Biochemist: This site asks for several kinds of chemistry at once. The target shows greasy and aromatic side chains, acidic residues along a helix, arginines nearby, and a loop with exposed backbone. A binder must bury the first, pair with the charges and satisfy the last. The target is a DUF6957 domain-containing protein, and the binder is a nanobody. Numbering simply runs along each chain, not by an antibody scheme.

Target: MTNILRSVVELLGSAGDPAIGFEGSVEAAEAHAILNFAGRQYCLVREWIIVEIEVTNEYRVDLASDGLSPFVLYAADVVLHSTGKRRPGDWVRSTYQTFIIPEHVFQTRNTTYVLVGPGSRKRLPWKQ

Starting binder: EVQLVESGGGLVQAGGSLRLSCVASGIKYGIIDMAWYRQPPGNERDWVATIFVDFTSYADSVKGRFTVSRDNAKNTLYLQMNSLEPEDTATYYCWDRYRDIWGQGTLVTVSS

This is the structural model for those sequences.
Amino acid sequence: MTNILRSVVELLGSAGDPAIGFEGSVEAAEAHAILNFAGRQYCLVREWIIVEIEVTNEYRVDLASDGLSPFVLYAADVVLHSTGKRRPGDWVRSTYQTFIIPEHVFQTRNTTYVLVGPGSRKRLPWKQ
Amino acid sequence: EVQLVESGGGLVQAGGSLRLSCVASGIKYGIIDMAWYRQPPGNERDWVATIFVDFTSYADSVKGRFTVSRDNAKNTLYLQMNSLEPEDTATYYCWDRYRDIWGQGTLVTVSS
């Protein structure tokens, strides 16, 4: 908990580009997930950051061969997880984003994250 | 095919040090998001440390004594364990979060 909290605070405290998420009630955000991503787990989150990891071209190609891109999601506030895997008020760090990029959604292989309210985008350099 | 192989475990006296290695075969481009876990005898697997990009984090019970690091040229994750205590006795596992794979583990026994 404390180790992850420091990482989240560091990312939140760093400069990043503001981004607009899903505008509407939590109920509307959940309805959006159900109607557009049926059959997938979903997770509504607030205070989110989309992080691009600046990987090598070779790594990017390897991810792409699996249908993935070098983006991960941090969110400090889980509102709701469809299966209860995460509880309200939990934080999350996702796995890599898929190539499908629906508006106001961060999609991983197993979970569709609905990005509720404002958030940000940030790049992290990767030293090899 | 990606495989993780831990090594460096063994018997050490309390107060001693040990360095564990986790070699990631089949990963061509380095280590980005990996962790160490440990399973004490008769207990569940506990998180020990994480490395994500250039960030590291540690469980409170090991903070200040353990250091996680990587060598991307060798596709190897390390866990440096100092000031070992009998409570650190466990099988230690590395975990690749991206691929959700685990190594087979390496046993560390700390005698009093």

Structural biologist: Everything we say about structure or binding is a computer model's estimate, not a laboratory measurement.

Biochemist: Start with Y29W/Y98N. In CDR1, binder Tyr29 packs against target Glu58, Tyr59 and Asp62. In CDR3, binder Tyr98 packs on Leu63, Leu68 and Tyr96 and hydrogen-bonds Asp66. Keep or toss, binding-wise?

Structural biologist: Keep; predicted binding improves, and this mutant becomes the parent. Trp29 still packs on Tyr59 and Asp62. Asn98 now packs on Thr95 and Tyr96, and its side chain hydrogen-bonds the backbone of Tyr96. Binder Arg99 also gains a salt bridge with Asp66. A small polar side chain probably suits that exposed loop backbone, though the two changes aren't separated.

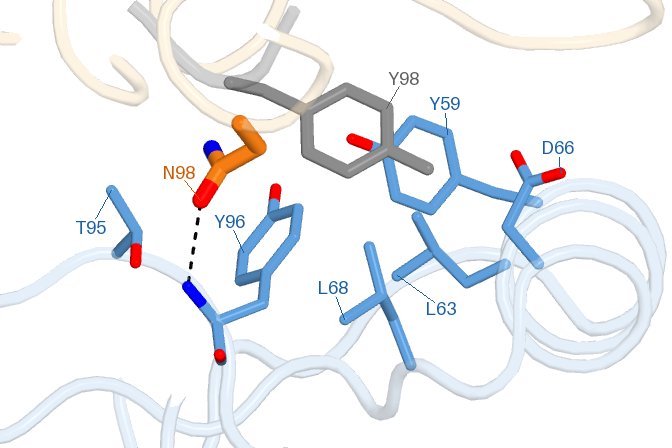
Close-up of Y98N near target Asp66, Thr95 and Tyr96, with the old side chain gray, the new one orange and the target's residues blue. Dashes in these pictures mark polar contacts in a single prediction; some don't hold up in repeat predictions, and the text doesn't count them.

Biochemist: Next, I27L/I32L, both in CDR1. Binder Ile27 only grazes Asp62, while Ile32 packs on target Tyr59 and Trp126. Does the pair make the binder stick better?

Structural biologist: No, predicted binding stays roughly where it was, so the parent stands. Leu27 still only grazes Asp62. Leu32 reaches Ile53, Tyr59, Tyr96 and Trp126, but Phe55 loses its contact with Val8. Swapping one greasy side chain for another of equal size probably changes little.

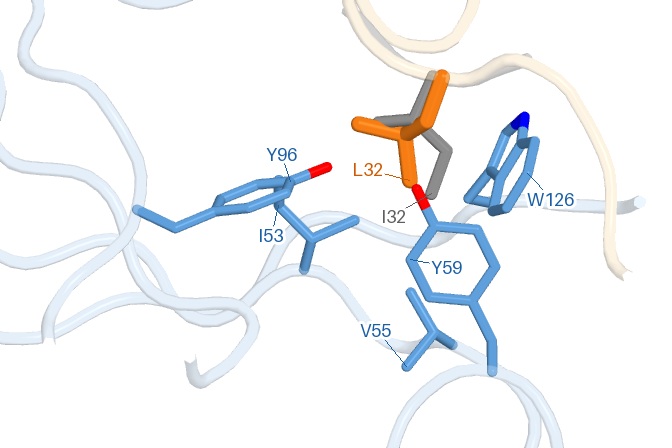
Close-up of I32L beside target Ile53, Tyr59, Tyr96 and Trp126.

Biochemist: Now K28R/R97L. Binder Lys28 has no steady target contact. Arg97, in CDR3, packs on Arg93 and Thr95 and hydrogen-bonds the backbone of Arg93, despite sitting near the like charges of Arg86 and Arg93. Is complex formation favoured or disfavoured?

Structural biologist: Strongly disfavoured, by the prediction; the parent stays. The model can't place this mutant dependably, so its new contacts are unreadable. Leucine removes the charge clash, but its side chain can't hydrogen-bond, which may be the larger loss.

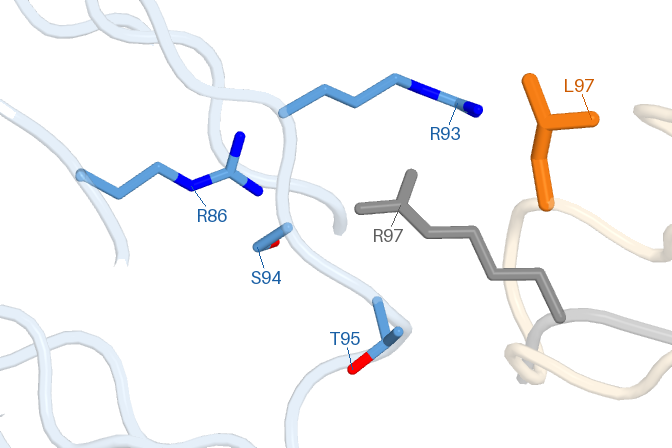
Close-up of R97L near target Arg86, Arg93, Ser94 and Thr95.

Biochemist: G30Y/D33M/R97W changes three positions. Gly30 grazes Tyr59 and Trp126, Asp33 forms a salt bridge with target Arg93, and Arg97 makes the contacts just described. Would you keep it or drop it?

Structural biologist: Drop it; predicted binding suffers badly, and the parent is unchanged. Again there is no trustworthy placement to read. Methionine has no charge to pair with Arg93, a likely contributor, but three changes together can't be ranked.

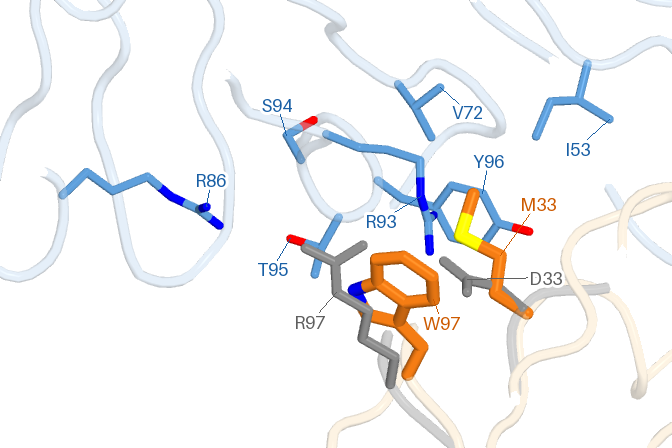
D33M and R97W, laid onto the earlier design's pose, near target Arg93, Ser94 and Tyr96.

Biochemist: Then I27T/F55A/T56S. Ile27 and Thr56 barely meet the target, at Asp62 and Ile4 respectively. Phe55, in CDR2, packs on target Ile4, Ser7, Val8 and Leu11. Does this give the target a stronger partner than the parent?

Structural biologist: No, an equivalent one is predicted, so the parent remains. Thr27 gains a hydrogen bond to Asp62, Ala55 keeps only Ile4, and Ser56 still just grazes Ile4. Val53 also loses Ile53. The polar gain may offset the lost greasy contact, but the contacts don't settle it.

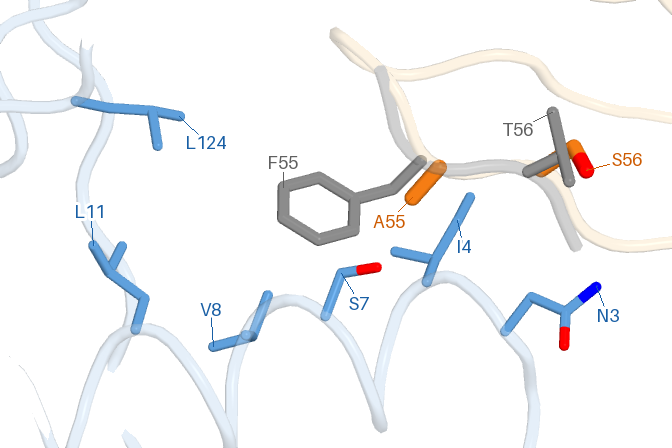
Close-up of F55A and T56S near target Ile4, Ser7, Val8 and Leu11.

Biochemist: D33P/F52D removes the Asp33 salt bridge with Arg93. It also replaces Phe52, a CDR2 residue packed on Ile53, Val72, Tyr74 and Arg93. Is this mutant worse than the parent?

Structural biologist: Yes, much worse in the prediction, so it isn't carried forward. No reliable pose emerges. Asp52 would put a charge where the target offers mostly greasy surface, a plausible penalty alongside the lost charge at position 33.

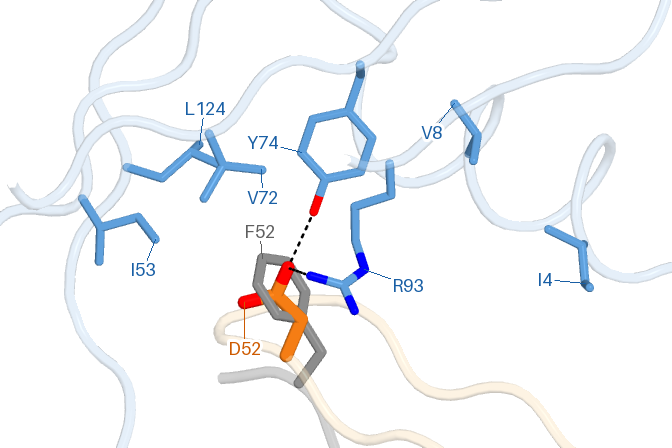
Close-up of F52D near target Ile53, Val72, Tyr74 and Arg93.

Biochemist: R97M/N98Y touches CDR3 twice. Arg97 holds the Arg93 backbone and packs on Arg93 and Thr95; Asn98 packs on Thr95 and Tyr96 and hydrogen-bonds the Tyr96 backbone. Keep or toss?

Structural biologist: Toss; binding is expected to worsen greatly. The parent holds. The model offers no dependable geometry. Met97 can't replace the side-chain hydrogen bond to Arg93's backbone, which probably hurts; the share owed to Tyr98 is unknown.

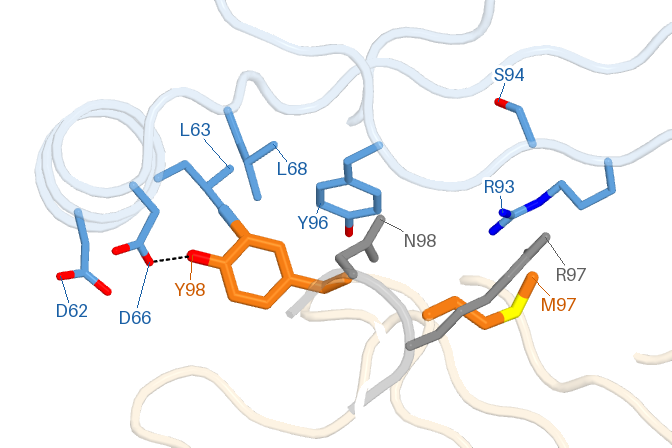
Close-up of R97M and N98Y near target Asp66, Arg93, Ser94 and Tyr96.

Biochemist: Consider F52L/F55P/R99P. Phe52 covers Ile53, Val72, Tyr74 and Arg93; Phe55 covers Ile4, Ser7, Val8 and Leu11; Arg99 forms salt bridges with Asp62 and Asp66. Does this mutant stick better?

Structural biologist: No, it is predicted to bind far worse, and the parent stays. Its placement is too uncertain to assign contacts. Pro99 has no positive charge for the two aspartates, which likely matters, but the CDR2 changes may contribute too.

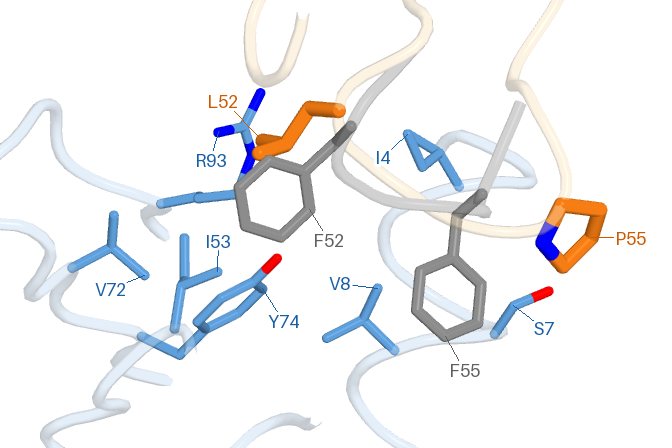
F52L and F55P, laid onto the earlier design's pose, near target Ile4, Val8, Ile53 and Tyr74.

Biochemist: W29Y/I32V restores the original tyrosine at 29 and trims 32. Trp29 packs on Tyr59 and Asp62; Ile32 packs on Tyr59 and Trp126. Is complex formation favoured?

Structural biologist: Favoured, by the prediction, and this mutant is the new parent. Tyr29 packs on Glu58, Val32 on Ile53, Tyr59 and Trp126, while Phe52 gains Leu124. The smaller valine may fit this greasy spot more easily, but the change at 29 came with it.

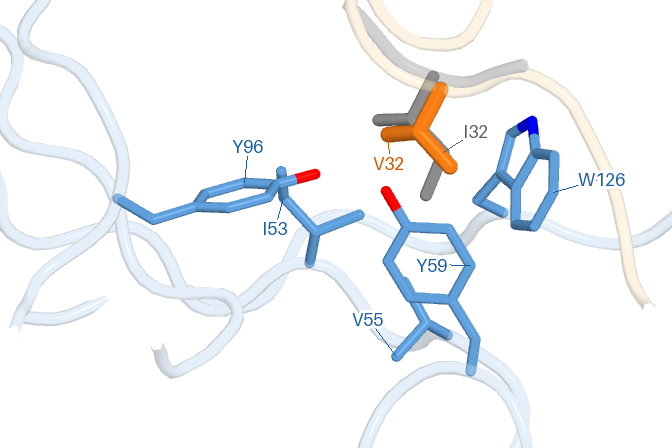
Close-up of I32V beside target Ile53, Tyr59 and Trp126.

Biochemist: V32I/R99H puts isoleucine back at 32, where Val32 touches Ile53, Tyr59 and Trp126. It also replaces Arg99, which pairs with Asp66. Keep it or drop it?

Structural biologist: Drop it; the model expects much poorer binding. The parent stands. Ile32 keeps those contacts and adds Tyr96, and Trp47 and Thr50 reach Thr2 and Ile4. His99, however, only grazes Asp66. Histidine is mostly uncharged at neutral pH, so the lost salt bridge is the likelier problem.

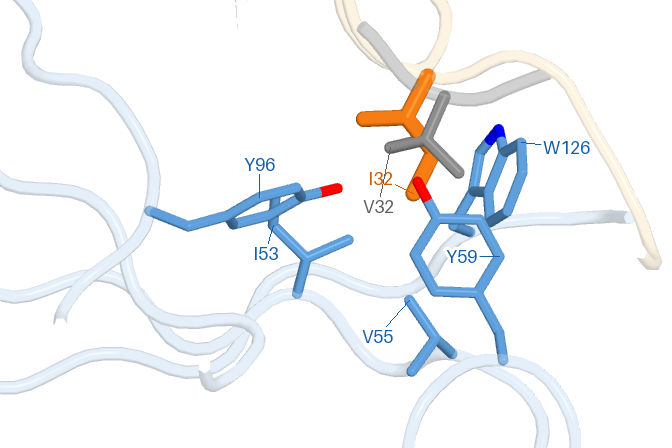
Close-up of V32I beside target Ile53, Tyr59, Tyr96 and Trp126.

Biochemist: I31L/F52I/R97H spans three loops' worth of chemistry. Ile31 grazes Trp126. Phe52 packs on Ile53, Val72, Arg93 and Leu124. Arg97 packs on Thr95 and hydrogen-bonds the Arg93 backbone, near two like charges. Is this a stronger partner?

Structural biologist: Yes, a stronger partner is predicted, and it becomes the parent. The pose shifts. Leu31 still grazes Trp126, Ile52 packs on Val8 and Arg93, and His97 packs on Arg93 and Ser94 while keeping the backbone hydrogen bond. Asp33 now packs on Arg93 as well. Easing the charge clash without losing that hydrogen bond may help, though no single change can claim the gain.

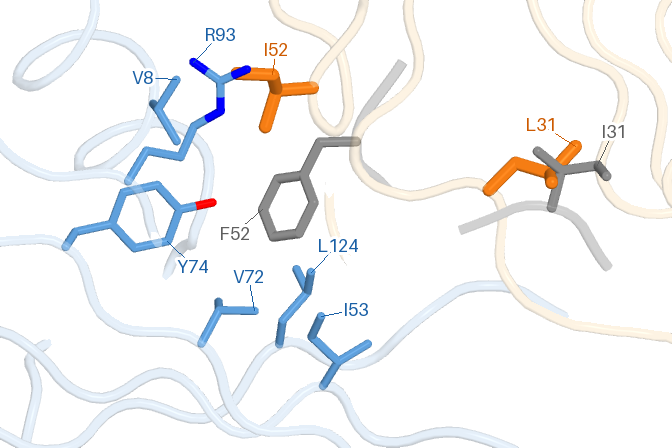
Close-up of I31L and F52I near target Val8, Ile53, Val72 and Arg93.

Biochemist: I52V/F55L/H97F follows. Ile52 touches Val8 and Arg93, Phe55 touches Ile4 and Ser7, and His97 makes the contacts you just gave. Is it worse than the parent?

Structural biologist: Yes, far worse by prediction; the parent is kept. The modelled position isn't dependable. Phe97 is aromatic like histidine but can't make the side-chain hydrogen bond, a likely cost. The two CDR2 trims remain unresolved.

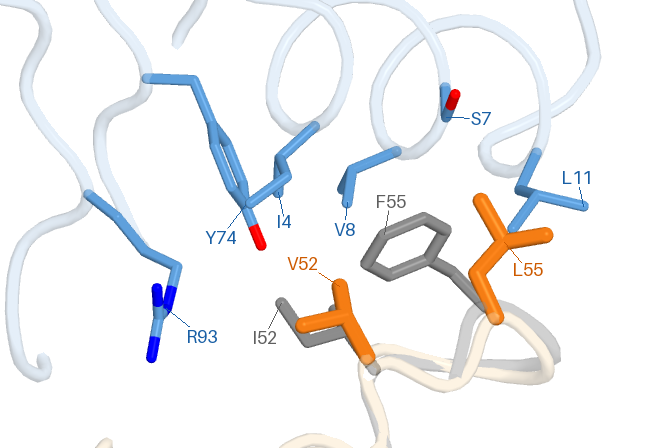
I52V and F55L, laid onto the earlier design's pose, near target Ile4, Ser7, Val8 and Arg93.

Biochemist: I52F/F55Q restores phenylalanine at 52 and makes 55 polar. Ile52 touches Val8 and Arg93; Phe55 touches Ile4 and Ser7. Keep or toss?

Structural biologist: Toss; predicted binding worsens, and the parent stays. The pose shifts. Phe52 regains Ile53, Val72, Tyr74 and Arg93, and Lys28 gains a salt bridge with Asp66. Yet Ile27 loses Glu58 and Asp62, and Asp33 stops packing on Arg93. Gln55 packs on Leu11, where a polar side chain is probably a poor match.

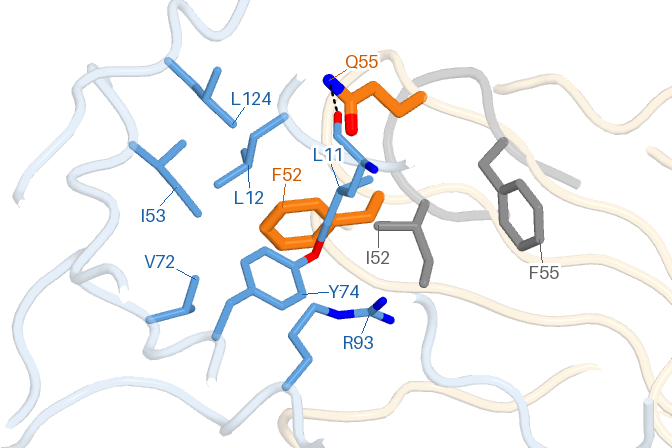
Close-up of I52F and F55Q near target Leu11, Ile53, Tyr74 and Arg93.

Biochemist: N98F/R99N changes neighbours in CDR3. Asn98 packs on Tyr96 and shares a backbone-to-backbone hydrogen bond with it. Arg99 pairs with Asp62 and Asp66 and packs on Leu63 and Tyr96. Does the mutant stick better?

Structural biologist: No, binding is predicted to be much worse; the parent remains. The pose shifts again. Phe98 packs on Arg93, Thr95 and Tyr96, but Asn99 has no steady target contact. Losing the positive charge opposite two aspartates is the likeliest reason.

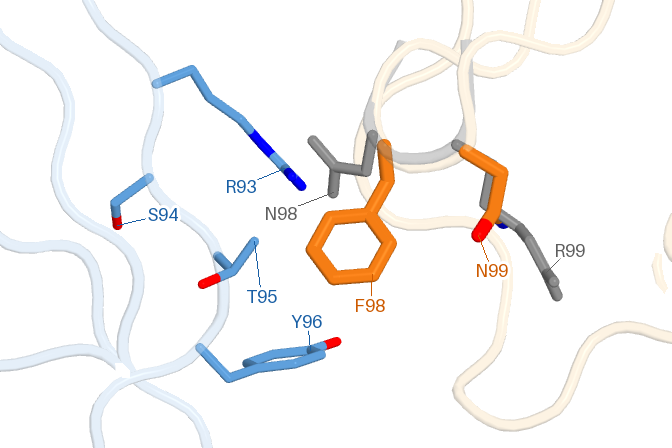
N98F and R99N, with the old binder laid onto the new pose, near target Arg93, Thr95 and Tyr96.

Biochemist: V32L/D33Y alters adjacent CDR1 residues. Val32 packs on Ile53 and Trp126; Asp33 packs on Arg93 and forms a salt bridge with it. Is complex formation favoured or disfavoured?

Structural biologist: Heavily disfavoured in the prediction, so the parent holds. No credible pose is available. Tyrosine lacks the negative charge that pairs with Arg93, which probably weighs more than valine to leucine, but the pair isn't separated.

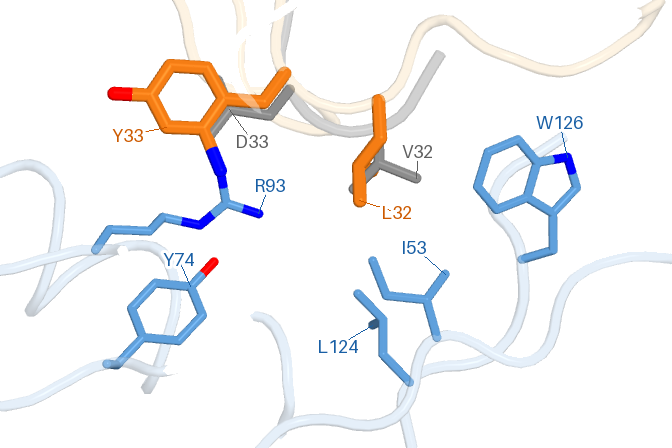
Close-up of V32L and D33Y near target Ile53, Arg93 and Trp126.

Biochemist: L31I/N98L reverses the change at 31, where Leu31 just grazes Trp126, and makes 98 greasy. Asn98 has its Tyr96 packing and backbone hydrogen bond. Would you keep this mutant?

Structural biologist: No, drop it; weaker binding is predicted, and the parent stands. Ile31 has no steady contact. Leu98 keeps both Tyr96 interactions and adds Val72. Elsewhere, Val32 loses Ile53, while Val53 and Arg70 lose Trp126. Those losses may explain the drop, but not which change causes them.

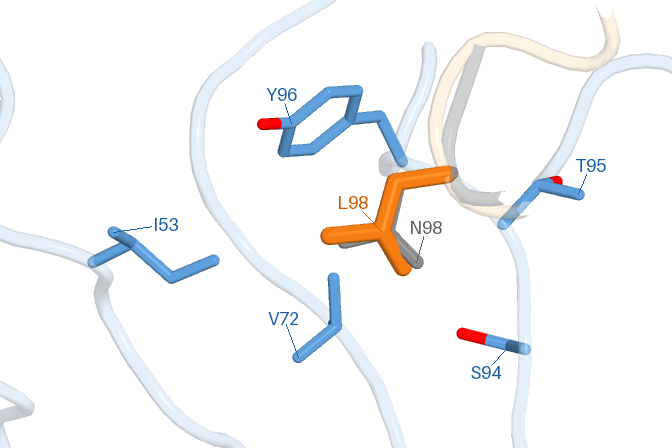
Close-up of N98L near target Val72, Thr95 and Tyr96.

Biochemist: V32W/H97Q enlarges the residue that packs on Ile53 and Trp126. It also replaces His97, which packs on Arg93 and Ser94 and hydrogen-bonds the Arg93 backbone. Is this a stronger partner?

Structural biologist: No, a much weaker one is predicted. The parent is unchanged. The model can't settle the complex. Trp32 may simply be too bulky, since glutamine could still hydrogen-bond at 97, but neither change is tested alone.

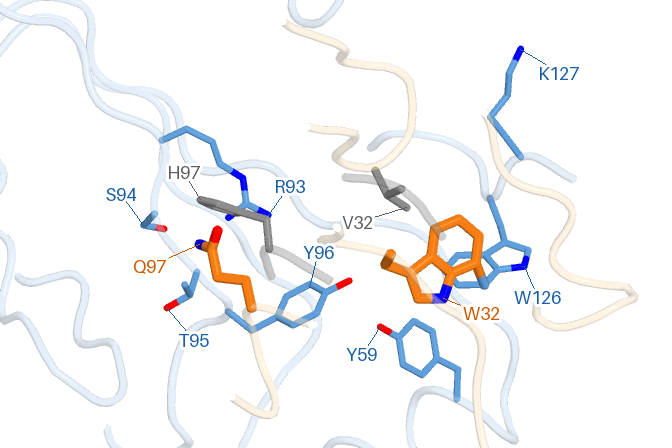
Close-up of V32W and H97Q near target Tyr59, Arg93, Ser94 and Trp126.

Biochemist: K28Q/Y29H/I52F combines CDR1 and CDR2. Lys28 packs on Gln128, Tyr29 on Tyr59, and Ile52 on Val8 and Arg93. Is it worse than the parent?

Structural biologist: Yes, far worse in the model, so the parent stays. The pose shifts. Gln28 and His29 only graze the target, around Glu58, Tyr59 and Trp126. Phe52 regains Ile53, Val72, Tyr74 and Arg93, but Asp33 no longer packs on Arg93. The thinner CDR1 contact may outweigh the broader one at 52.

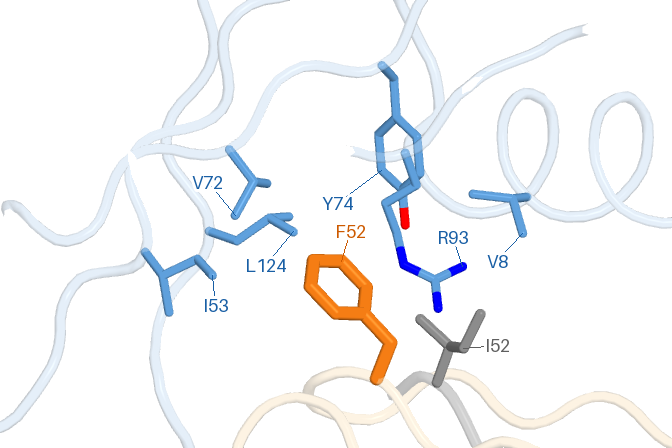
Close-up of I52F near target Val8, Ile53, Tyr74 and Arg93.

Biochemist: Last, K28Q/Y29T/F55G. Lys28 packs on Gln128, Tyr29 on Tyr59, and Phe55 on Ile4 and Ser7. Keep or toss?

Structural biologist: Toss; predicted binding falls sharply. Thr29 packs on Glu58 and Tyr59, and the backbone of Gln28 hydrogen-bonds Asp62. Gly55, without a side chain, touches nothing steadily. The pose shifts, and His97 loses its hydrogen bond to Arg93's backbone. Lost greasy contact at 55 is one likely factor among several.

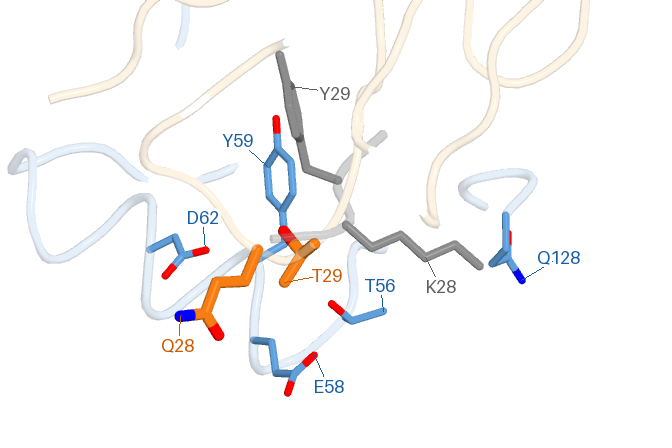
Close-up of K28Q and Y29T near target Glu58, Tyr59, Asp62 and Gln128.

Biochemist: So which design finishes best?

Structural biologist: The I31L/F52I/R97H mutant, which also carries Y98N and I32V from earlier rounds. It is predicted to bind far better than the starting design, with moderate confidence in its interface.

Final binder: EVQLVESGGGLVQAGGSLRLSCVASGIKYGLVDMAWYRQPPGNERDWVATIIVDFTSYADSVKGRFTVSRDNAKNTLYLQMNSLEPEDTATYYCWDHNRDIWGQGTLVTVSS

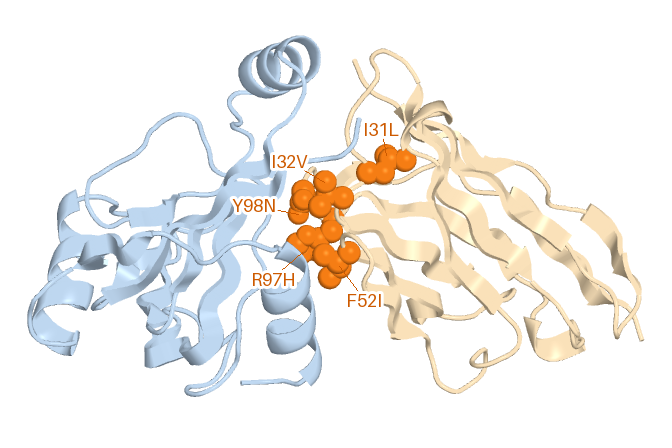
The whole final complex, target pale blue and binder pale orange, with side chains that differ from the start as orange spheres.

Biochemist: What does this target want from a binder?

Structural biologist: The predictions favor opposite charges at two places. Keep Arg99 facing Asp62 and Asp66, and Asp33 facing Arg93; every mutant that replaces either is predicted to be far worse, though always alongside other changes. At 97, favor a side chain that hydrogen-bonds the Arg93 backbone. Histidine appears in the best design, while leucine, methionine, tryptophan and phenylalanine all accompany large losses.

At 98, asparagine suits the Tyr96 loop better than the tyrosine, phenylalanine or leucine tried, again in combinations. At 32, favor a compact greasy residue, valine above all, against Ile53 and Trp126, and be wary of tryptophan. At 52, stay greasy: isoleucine sits in the best design, phenylalanine served earlier parents, and aspartate is a poor prospect. At 55, phenylalanine is the safe choice against Ile4 and Ser7. Alanine was tolerated once, but glycine, proline, leucine and glutamine all came with losses. Keep Tyr29 too, and treat Lys28 with care, since its replacements never appear alone. Position 27 seems more forgiving.